Substitutions in a nanobody modelled against a bacterial DUF4125 domain-containing protein

The target was a bacterial DUF4125 domain-containing protein, or possibly one domain of it: MGKSEIIDRVVDKELKMFTSVKADQPVSCQDDADGFKVFRSAQFQAWSEGTLVSYLNDLEKAESEGLNLMTMKYARMERKIPSIHENPQVIQMIGEMVAIQAGWQKEMIQKYPSVMARGRPIDELSNTAAMTSFKKYLSCELETYSQMTLTHLFRDIMNCYSTGNNMSAMIYETMVKNLGYESLVAAEEEISCR

The starting nanobody, numbered sequentially along the chain, was: EVQLVESGGGLVQPGGSLRLSCAASGYTFGIDEMGWYRQAPGKGREFVAAIGILGSTDYADSVKGRFTISRDNSKNTVYLQMNSLRAEDTAVYYCAAIFFSRGFKTYWGQGTQVTVSS

Co-folded model of the target and the binder:
């Protein structure tokens, strides 16, 4: 099974879980899920195959047990359930991954403000609020991953970090190319000129 | 494209009440959180209240017990009921819609003015 096929299966399972989250708001049958698929596929393209296989196993195990990882993520964000991991080393690993990825996200906002805002000016105060929301969401998402997936992902992140490569830049480059832009730089120029 | 339209602002006496509304339209699939922020002249934009996809609410300490956030899913609308208003609540109030799963994008409304004066 190739990496692209693994990504497609992961995204399909995630989308099914996401649309199944009990929400106060109905989702129409004409909903456009393409934005979800574009972004999630771009993220998973940046992950190693080993991380993706481990995460696919997490999703399959959750499905077989009748668990919805997306519901668990939102329940954590909204403080409806306690911390999913109790092992201090795992909790620390999640914290380190959040810190690194938050730094990368801040770089993206500074370097590509139009892409990150998508046509709306960002002031420093709006950026601060967005970073707080980003850290909270990411921390809760990582909590839904198994220790094995977290260990694989941590290695992927550290490989990028130690070589001076911004994994978020890779993700957004893939995303904008999938949206029809030539590059991240081109997307920034085109959006800023609107 | 998501558009947010706030309404319900105005001039009110101290101790009075206002109800703000924020209607979301366009491609609203996947809104993870909606909330209210406010900005007084010469000050930073501050958090007021938020409501999550599962219905849990959160409030700034300065407004707890006086403000209530709620949501009407059939109208894609979030509300802020503001009671016992004080002069320090005077600000432009902004609605926010946050999409984590679509690239961590936050959409903002244009804002609605709330003025509390005697």
């Amino acid at each position: 099974m190739g990496k692209s096929e693994i990504i497609d299966r992961v995204v399909d399972k995630e989308l099914k879980m996401f649309t199944s989250v009990k929400a106060d708001q109905p989702v129409s049958c004409q909903d456009d899920a393409d934005g979800f698929k574009v972004f999630r596929s771009a993220q998973f393209q940046a992950w190693s195959e080993g991380t993706l296989v481990s995460y696919l196993n997490d999703l399959e195990k959750a499905e077989s047990e009748g668990l919805n990882l997306m519901t668990m993520k939102y329940a954590r964000m909204e403080r409806k359930i306690p911390s999913i991991h109790e092992n201090p080393q795992v909790i620390q690993m999640i914290g380190e991954m959040v810190a690194i990825q938050a730094g990368w996200q801040k770089e993206m906002i500074q370097k590509y403000p139009s892409v990150m805002a998508r046509g709306r000016p960002i002031d420093e105060l709006s950026n601060t609020a967005a970073m707080t929301s980003f850290k909270k969401y990411l921390s809760c998402e990582l909590e839904t991953y198994s220790q094995m997936t977290l260990t694989h992902l941590f290695r992927d992140i550290m490989n990028c970090y130690s070589t001076g490569n911004n994994m978020s830049a890779m993700i957004y480059e893939t995303m904008v190319k999938n949206l029809g832009y030539e590059s991240l730089v081109a997307a920034e120029e085109e959006i800023s000129c609107r | 494209e998501v558009q947010l339209v706030e309404s319900g602002g105005g001039l009110v006496q101290p101790g009075g009440s206002l109800r703000l509304s924020c209607a979301a339209s366009g491609y609203t699939f996947g809104i993870d959180e909606m909330g209210w922020y406010r900005q007084a002249p010469g000050k930073g934009r501050e958090f007021v209240a938020a409501i999550g996809i599962l219905g849990s609410t959160d409030y700034a300490d300065s407004v707890k017990g006086r403000f209530t956030i709620s949501r009407d899913n059939s109208k894609n609308t979030v509300y802020l009921q503001m009671n016992s208003l004080r002069a320090e609540d005077t600000a432009v109030y902004y609605c926010a819609a946050i999409f984590f799963s679509r690239g961590f994008k936050t959409y903002w409304g244009q804002g609605t003015q709330v003025t509390v004066s005697s």

All structures and binding outcomes described here were computed, and none was measured.

In the model, Tyr27→Pro, Gly52→Glu, Leu54→Ser and Gly103→Ser together appeared to leave the binder worse at binding the target. Leu54, in CDR2, had rested against target Tyr74, Ala75, Glu78 and Lys80. The mutant adopted a different pose, with Ser54 against target Thr128 and Ala129 and Glu52 against Thr132. Pro27 made no steady contact, and position 103 lost its backbone hydrogen bond to target Tyr172. A small polar serine may have been unable to hold the leucine's site. The starting design remained the parent sequence.

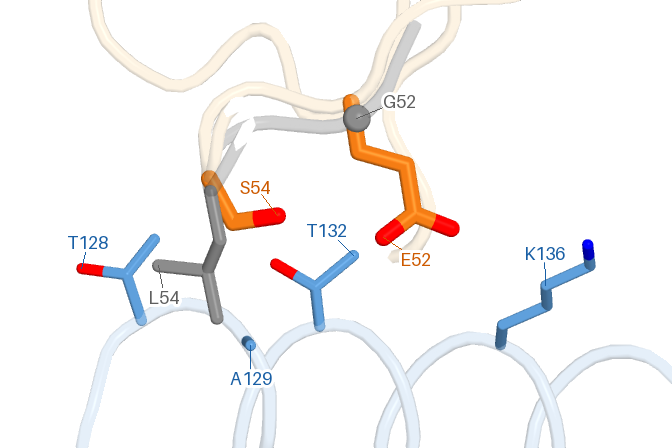
Leu54→Ser and Gly52→Glu near target Thr128, Ala129 and Thr132, with the old binder laid onto the new pose (old side chains gray, new ones orange, target residues blue). These views use one predicted model apiece and draw its polar contacts as dashes; the text follows the consensus of the predictions, so the two can differ.

The mutant combining Ile53→Pro, Leu54→Lys and Arg102→His had weaker predicted binding than the parent sequence and was set aside. It could not be placed reliably, so only the former contacts offered clues. Ile53 had lain against target Ala23 and Tyr74 and, like Leu54, bonded to Glu78 through its backbone. Proline lacks an amide hydrogen and lysine adds charge, so both may have suited this site poorly. Arg102 had made a backbone bond to target Arg118.

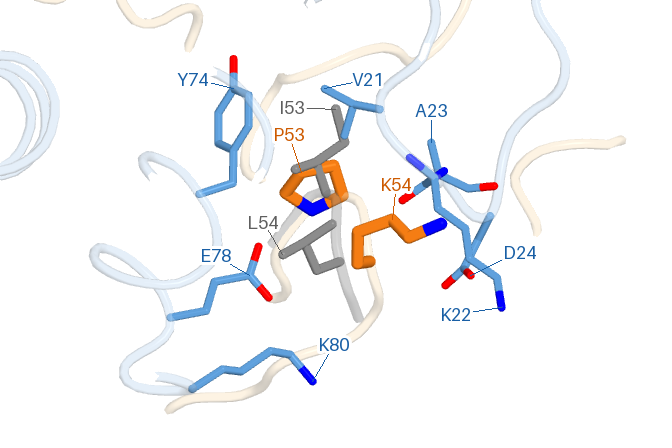
Leu54→Lys and Ile53→Pro, laid onto the earlier pose, near target Ala23, Tyr74, Glu78 and Lys80.

The predicted consequence of Ile53→Ala, Ser56→Tyr and Gly103→Tyr was greatly weakened binding. No dependable pose emerged, and the mutant was discarded. Alanine shortened the side chain that had met target Tyr74, while large rings replaced Ser56, which had bonded to target Glu78, and Gly103 in CDR3. Crowding of these close backbone approaches was a plausible cause.

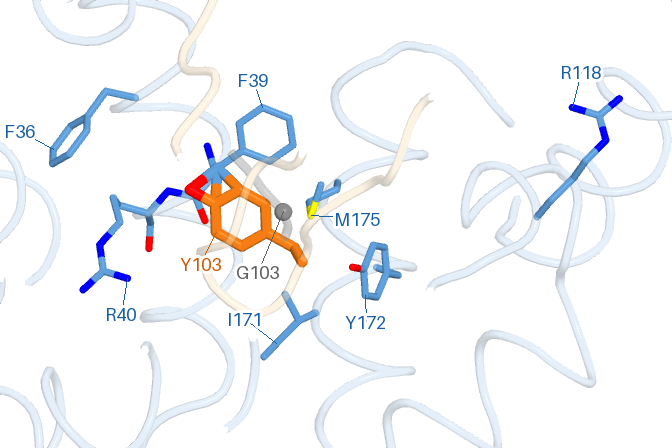
Gly103→Tyr near target Phe36, Phe39, Arg118 and Tyr172.

With Asp32→Gly, Ser56→Phe, Phe100→Tyr and Gly103→Asn, modelled binding fell sharply, and the parent sequence was kept. The binding geometry was uncertain. The substitutions removed two side chains that had hydrogen-bonded to the target, Asp32 to Tyr74 and Ser56 to Glu78. They also added a hydroxyl to the ring that had contacted target Met77, Ser133 and Tyr137, and again enlarged position 103.

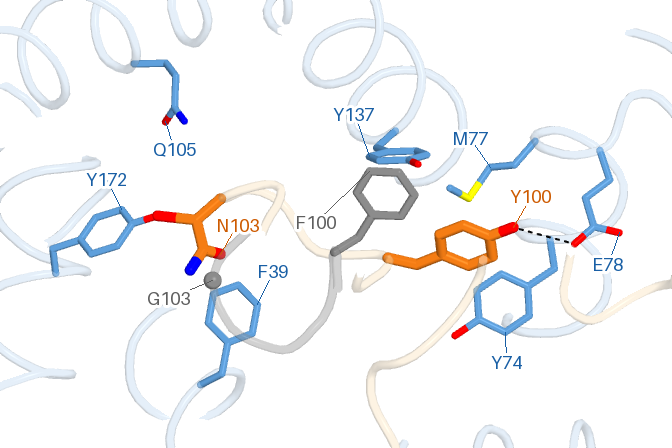
Phe100→Tyr and Gly103→Asn near target Phe39, Met77, Tyr137 and Tyr172.

Carrying Ser56→Lys, Asp58→Lys and Ile98→Thr, the binder was predicted to interact far more weakly, had no credible pose and was dropped. Asp58 had lacked a stable contact, and Ile98 had touched target Ser133. Lysine might seem a natural partner for target Glu78, but that residue is followed by Arg79 and Lys80, which could have repelled a more positive CDR2.

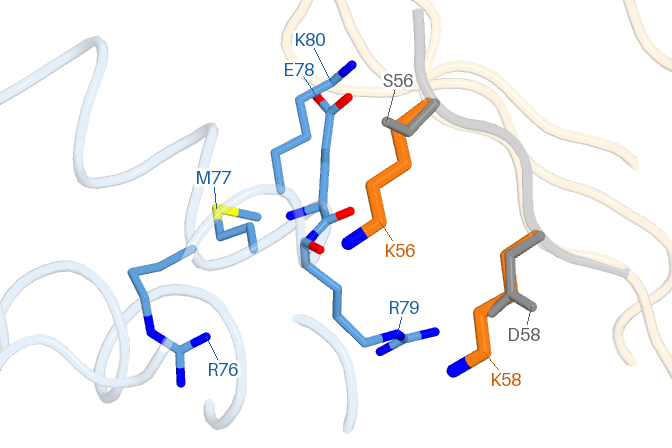
Ser56→Lys and Asp58→Lys, laid onto the earlier pose, near target Glu78, Arg79 and Lys80.

In the model, Leu54→Arg, Ser56→Tyr, Ile98→Leu and Ser101→Ile appeared to make the binder much poorer at binding, and none was retained. The complex was not convincingly resolved. Ser101 had contacted target Phe36 and hydrogen-bonded to Tyr137, a bond that isoleucine's side chain cannot make. The change at 98 was conservative, whereas positive charge at 54 and bulk at 56 may again have disturbed the fit around target Glu78.

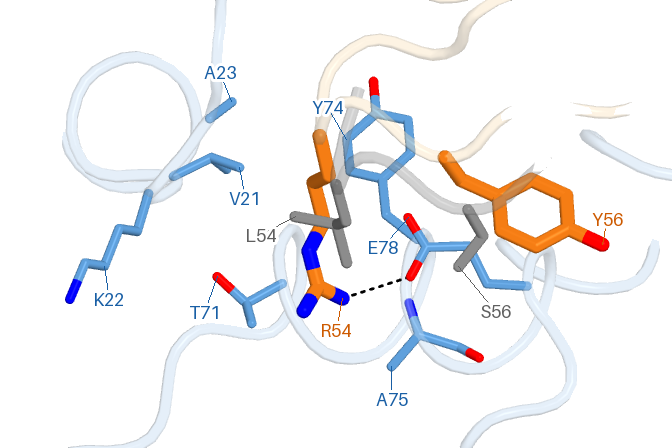
Leu54→Arg and Ser56→Tyr near target Tyr74, Ala75 and Glu78.

For the mutant with Phe29→Leu, Gly30→Ser and Leu54→Thr, computed binding was far below that of the parent sequence, which therefore stood. Phe29, in CDR1, had nestled against target Phe18, Thr19, Asp32 and Ala33, while Gly30 only grazed Phe18. Shrinking both Phe29 and Leu54 probably reduced nonpolar contact at two sites, although no trustworthy pose was available to confirm this.

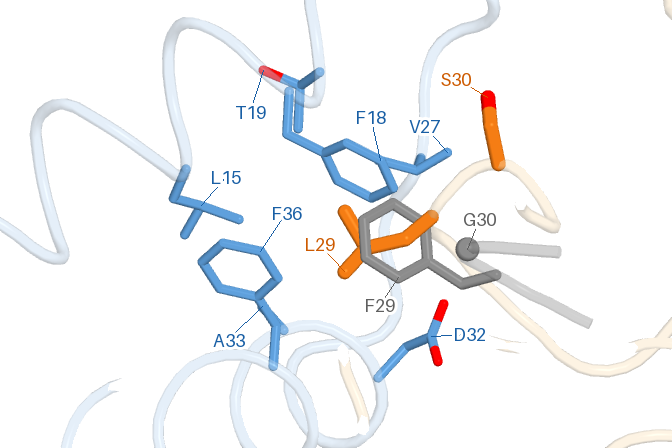
Phe29→Leu and Gly30→Ser near target Phe18, Thr19, Asp32 and Ala33.

The expected result of Asp58→Asn, Gly103→Lys and Phe104→Val was a severe loss of binding. This mutant also lacked a reliable placement and was rejected. Phe104 had sat among target Phe39, Phe134 and Tyr137, which valine would reach less well. Lysine meanwhile replaced the glycine bonded to target Tyr172, so the effect could not be assigned to either change alone.

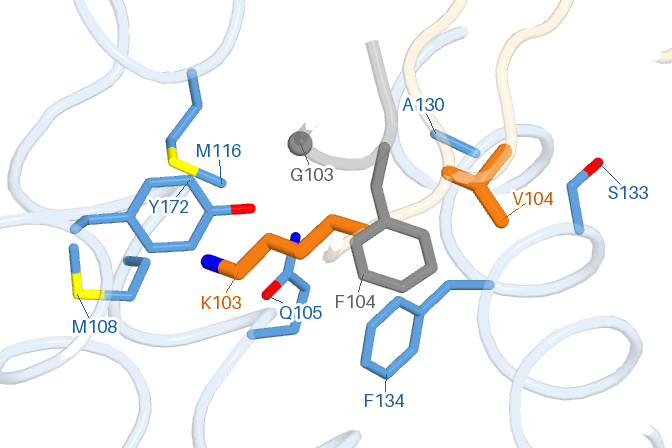
Phe104→Val and Gly103→Lys, laid onto the earlier pose, near target Ser133, Phe134 and Tyr172.

With Gly52→Ala, Ile53→Tyr and Phe104→Val, predicted binding weakened, and the parent sequence was unchanged. Gly52 had only brushed target Glu78, but enlarging it together with Ile53 may have crowded CDR2 against target Ala23 and Tyr74. The pose was too uncertain to separate this from the loss of the Phe104 ring.

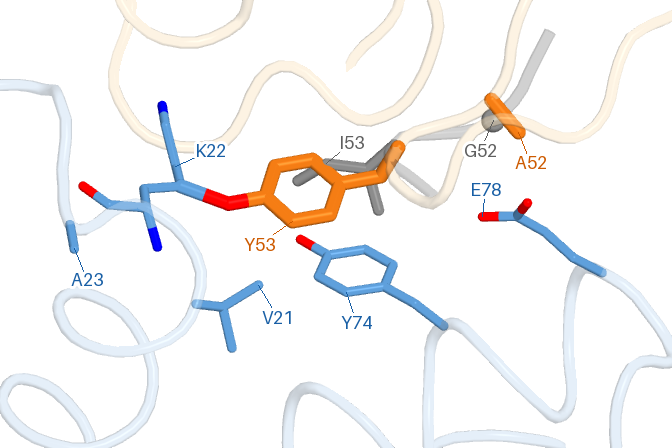
Ile53→Tyr and Gly52→Ala near target Ala23, Tyr74 and Glu78.

Carrying Tyr27→Ser and Asp32→Glu, the binder formed a stronger predicted interaction and became the new parent sequence. Tyr27 had scarcely reached target Asp32, whereas Ser27 hydrogen-bonded to it. The binder's Glu32, one methylene longer than aspartate, kept the bond to target Tyr74 and also contacted Phe18. These CDR1 gains apparently outweighed the loss of a salt bridge between framework Arg45 and target Asp123.

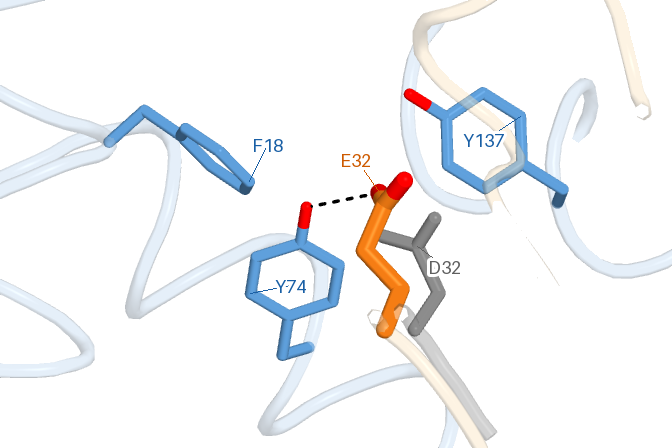
Asp32→Glu near target Phe18, Tyr74 and Tyr137.

In the model, Ser27→Ala, Leu54→Lys and Ser101→Ala appeared to leave the binder far worse at binding, with no clear pose, and were not adopted. The alanines removed hydroxyls that had bonded to target Asp32 and Tyr137, respectively. Lysine again placed a positive charge beside target Lys80, where leucine had supplied nonpolar contact. Their separate costs were unknown.

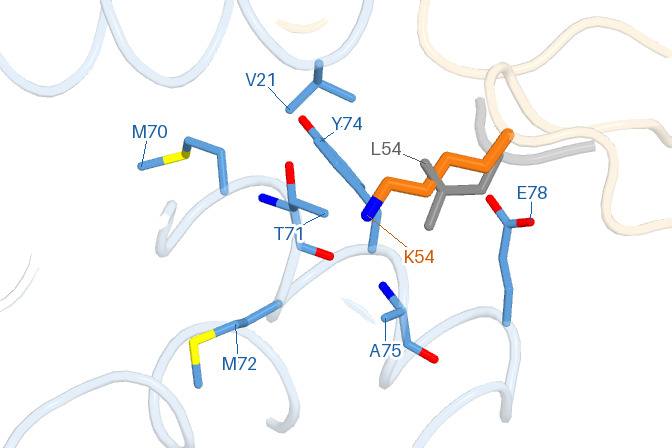
Leu54→Lys, laid onto the earlier pose, near target Tyr74, Ala75 and Glu78.

The mutant bearing Ser27→Tyr and Phe100→Pro was computed to bind more weakly than the parent sequence and was not pursued. The hydrogen bond from position 27 disappeared, and Pro100 kept contact with target Tyr137 but not Met77. As the pose shifted, Phe29 left target Leu15, Phe18 and Asp32. New contacts, including a salt bridge from Arg102 to target Asp32, seemingly did not compensate.

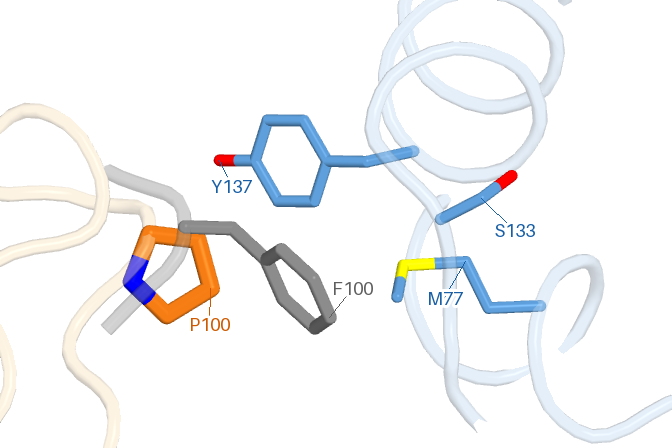
Phe100→Pro near target Met77, Ser133 and Tyr137.

The predicted consequence of Gly55→Asp, Ser101→Ala and Arg102→Ile was greatly strengthened binding, and all three entered the parent sequence. Arg102 had by then been lying against target Gly35, and Ile102 added contact with Phe36. Ala101 stayed on Phe36 while giving up the bond to Tyr137, suggesting that this aromatic surface suited nonpolar side chains. Asp55 lost the glycine's backbone bond to target Glu78, so its local contacts did not explain the gain. Elsewhere, Phe29 gained a backbone bond to target Lys22, and Glu33 engaged Met131 and Thr132. Since Ser101→Ala had also appeared in a much weaker mutant, its effect evidently depended on, or was outweighed by, the accompanying changes.

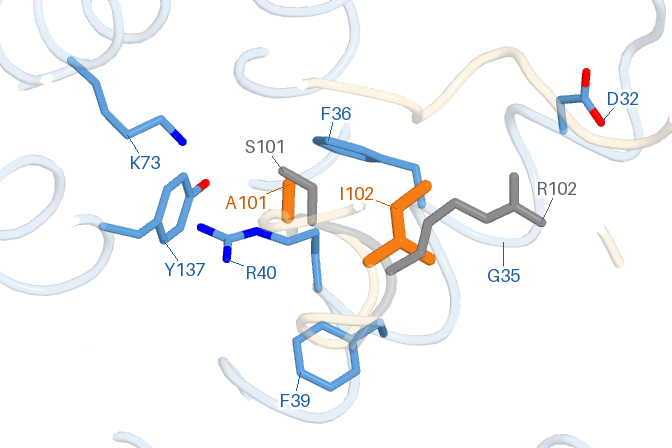
Ser101→Ala and Arg102→Ile near target Gly35, Phe36, Phe39 and Tyr137.

With Gly30→Lys, Ser56→Gly, Ile98→Thr and Phe104→Gly, modelled binding improved, and this mutant became the parent sequence. Lys30 lay against target Phe18, Gly56 kept the backbone bond to Glu78, and Thr98 met Arg120 where Ile98 had met Met131. Gly104 surrendered the ring's contacts with target Ser133, Phe134 and Tyr137. The pose shifted, costing Phe29 several contacts but giving Glu32 a salt bridge to target Arg120 and a hydrogen bond to Tyr137. Glycine may have permitted a rearrangement that valine at 104 had not, although those earlier mutants differed at other positions too.

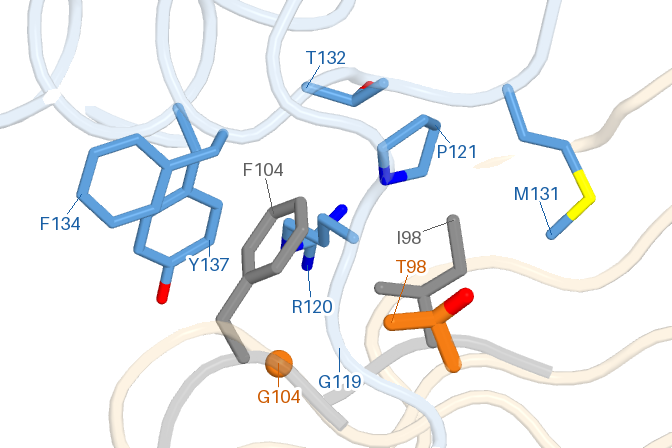
Phe104→Gly and Ile98→Thr near target Arg120, Met131, Phe134 and Tyr137.

Carrying Thr28→Arg and Leu54→Thr, the binder was predicted to interact more weakly, and the parent sequence was retained. Thr28 had hardly touched the target, whereas Arg28 formed a salt bridge with its Asp31 and a backbone bond with its Ser28. Thr54 kept the backbone bonds to target Glu78 and Lys80 and added a bond to Glu78, but lost the leucine's packing, including that on Tyr74 and Ala75. Phe47, Ala96 and Thr98 also lost contact with target Ala129, Met131 and Arg120, respectively. The additional polar bonds apparently could not replace this packing.

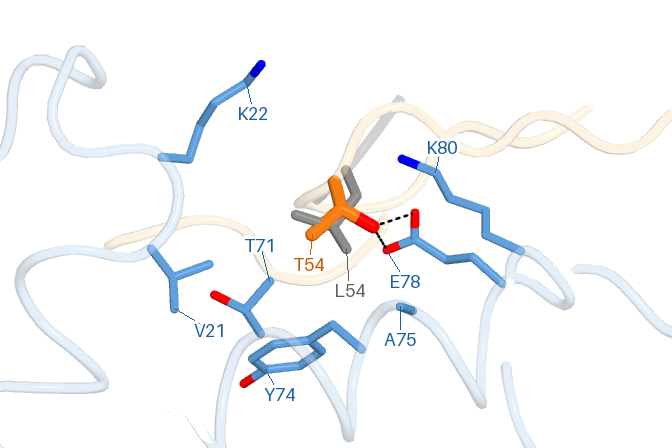
Leu54→Thr near target Tyr74, Ala75, Glu78 and Lys80.

The best design combined Tyr27→Ser, Gly30→Lys, Asp32→Glu, Gly55→Asp, Ser56→Gly, Ile98→Thr, Ser101→Ala, Arg102→Ile and Phe104→Gly. Its interface was confidently modelled, and its predicted binding was far stronger than that of the starting design.

Its sequence was: EVQLVESGGGLVQPGGSLRLSCAASGSTFKIEEMGWYRQAPGKGREFVAAIGILDGTDYADSVKGRFTISRDNSKNTVYLQMNSLRAEDTAVYYCAATFFAIGGKTYWGQGTQVTVSS

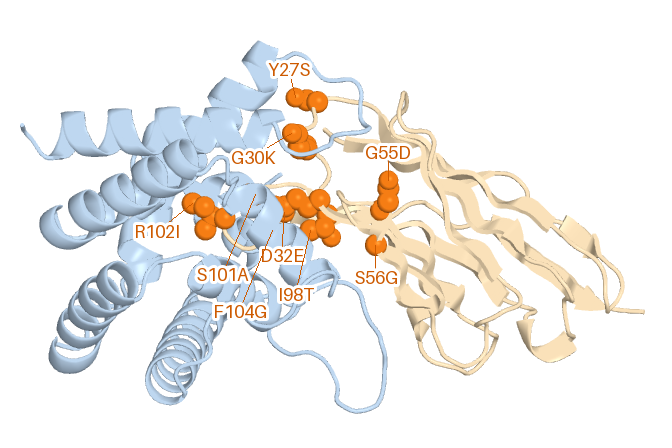
The final complex, with the target pale blue, the binder pale orange and side chains that differ from the start shown as orange spheres.

No substitution was tested alone, so the preferences of this target were inferred from combinations. In CDR2, the predictions favored nonpolar Ile53 and Leu54 against target Tyr74, a small residue at 56 that left the backbone free to bond to Glu78, and Asp58 paired with Arg79. In CDR1, they favored glutamates at 32 and 33, both bridging to target Arg120, with Glu32 also bonding to Tyr74 and Tyr137. In CDR3, they favored hydrophobic Phe100, Ala101 and Ile102 around target Phe39, with Phe100 reaching Phe18 and Phe36 and Ile102 reaching Ile171, Tyr172 and Met175. Glycines followed at 103, whose backbone bonded to target Arg120, and at 104. Framework Tyr37 and Phe47 covered the target loop from Ala129 to Met131. The changes to avoid, each seen only in mutants with weaker predicted binding, were polar or charged residues at 54, large side chains at 56, and replacement of Ile53, Phe100 or Gly103.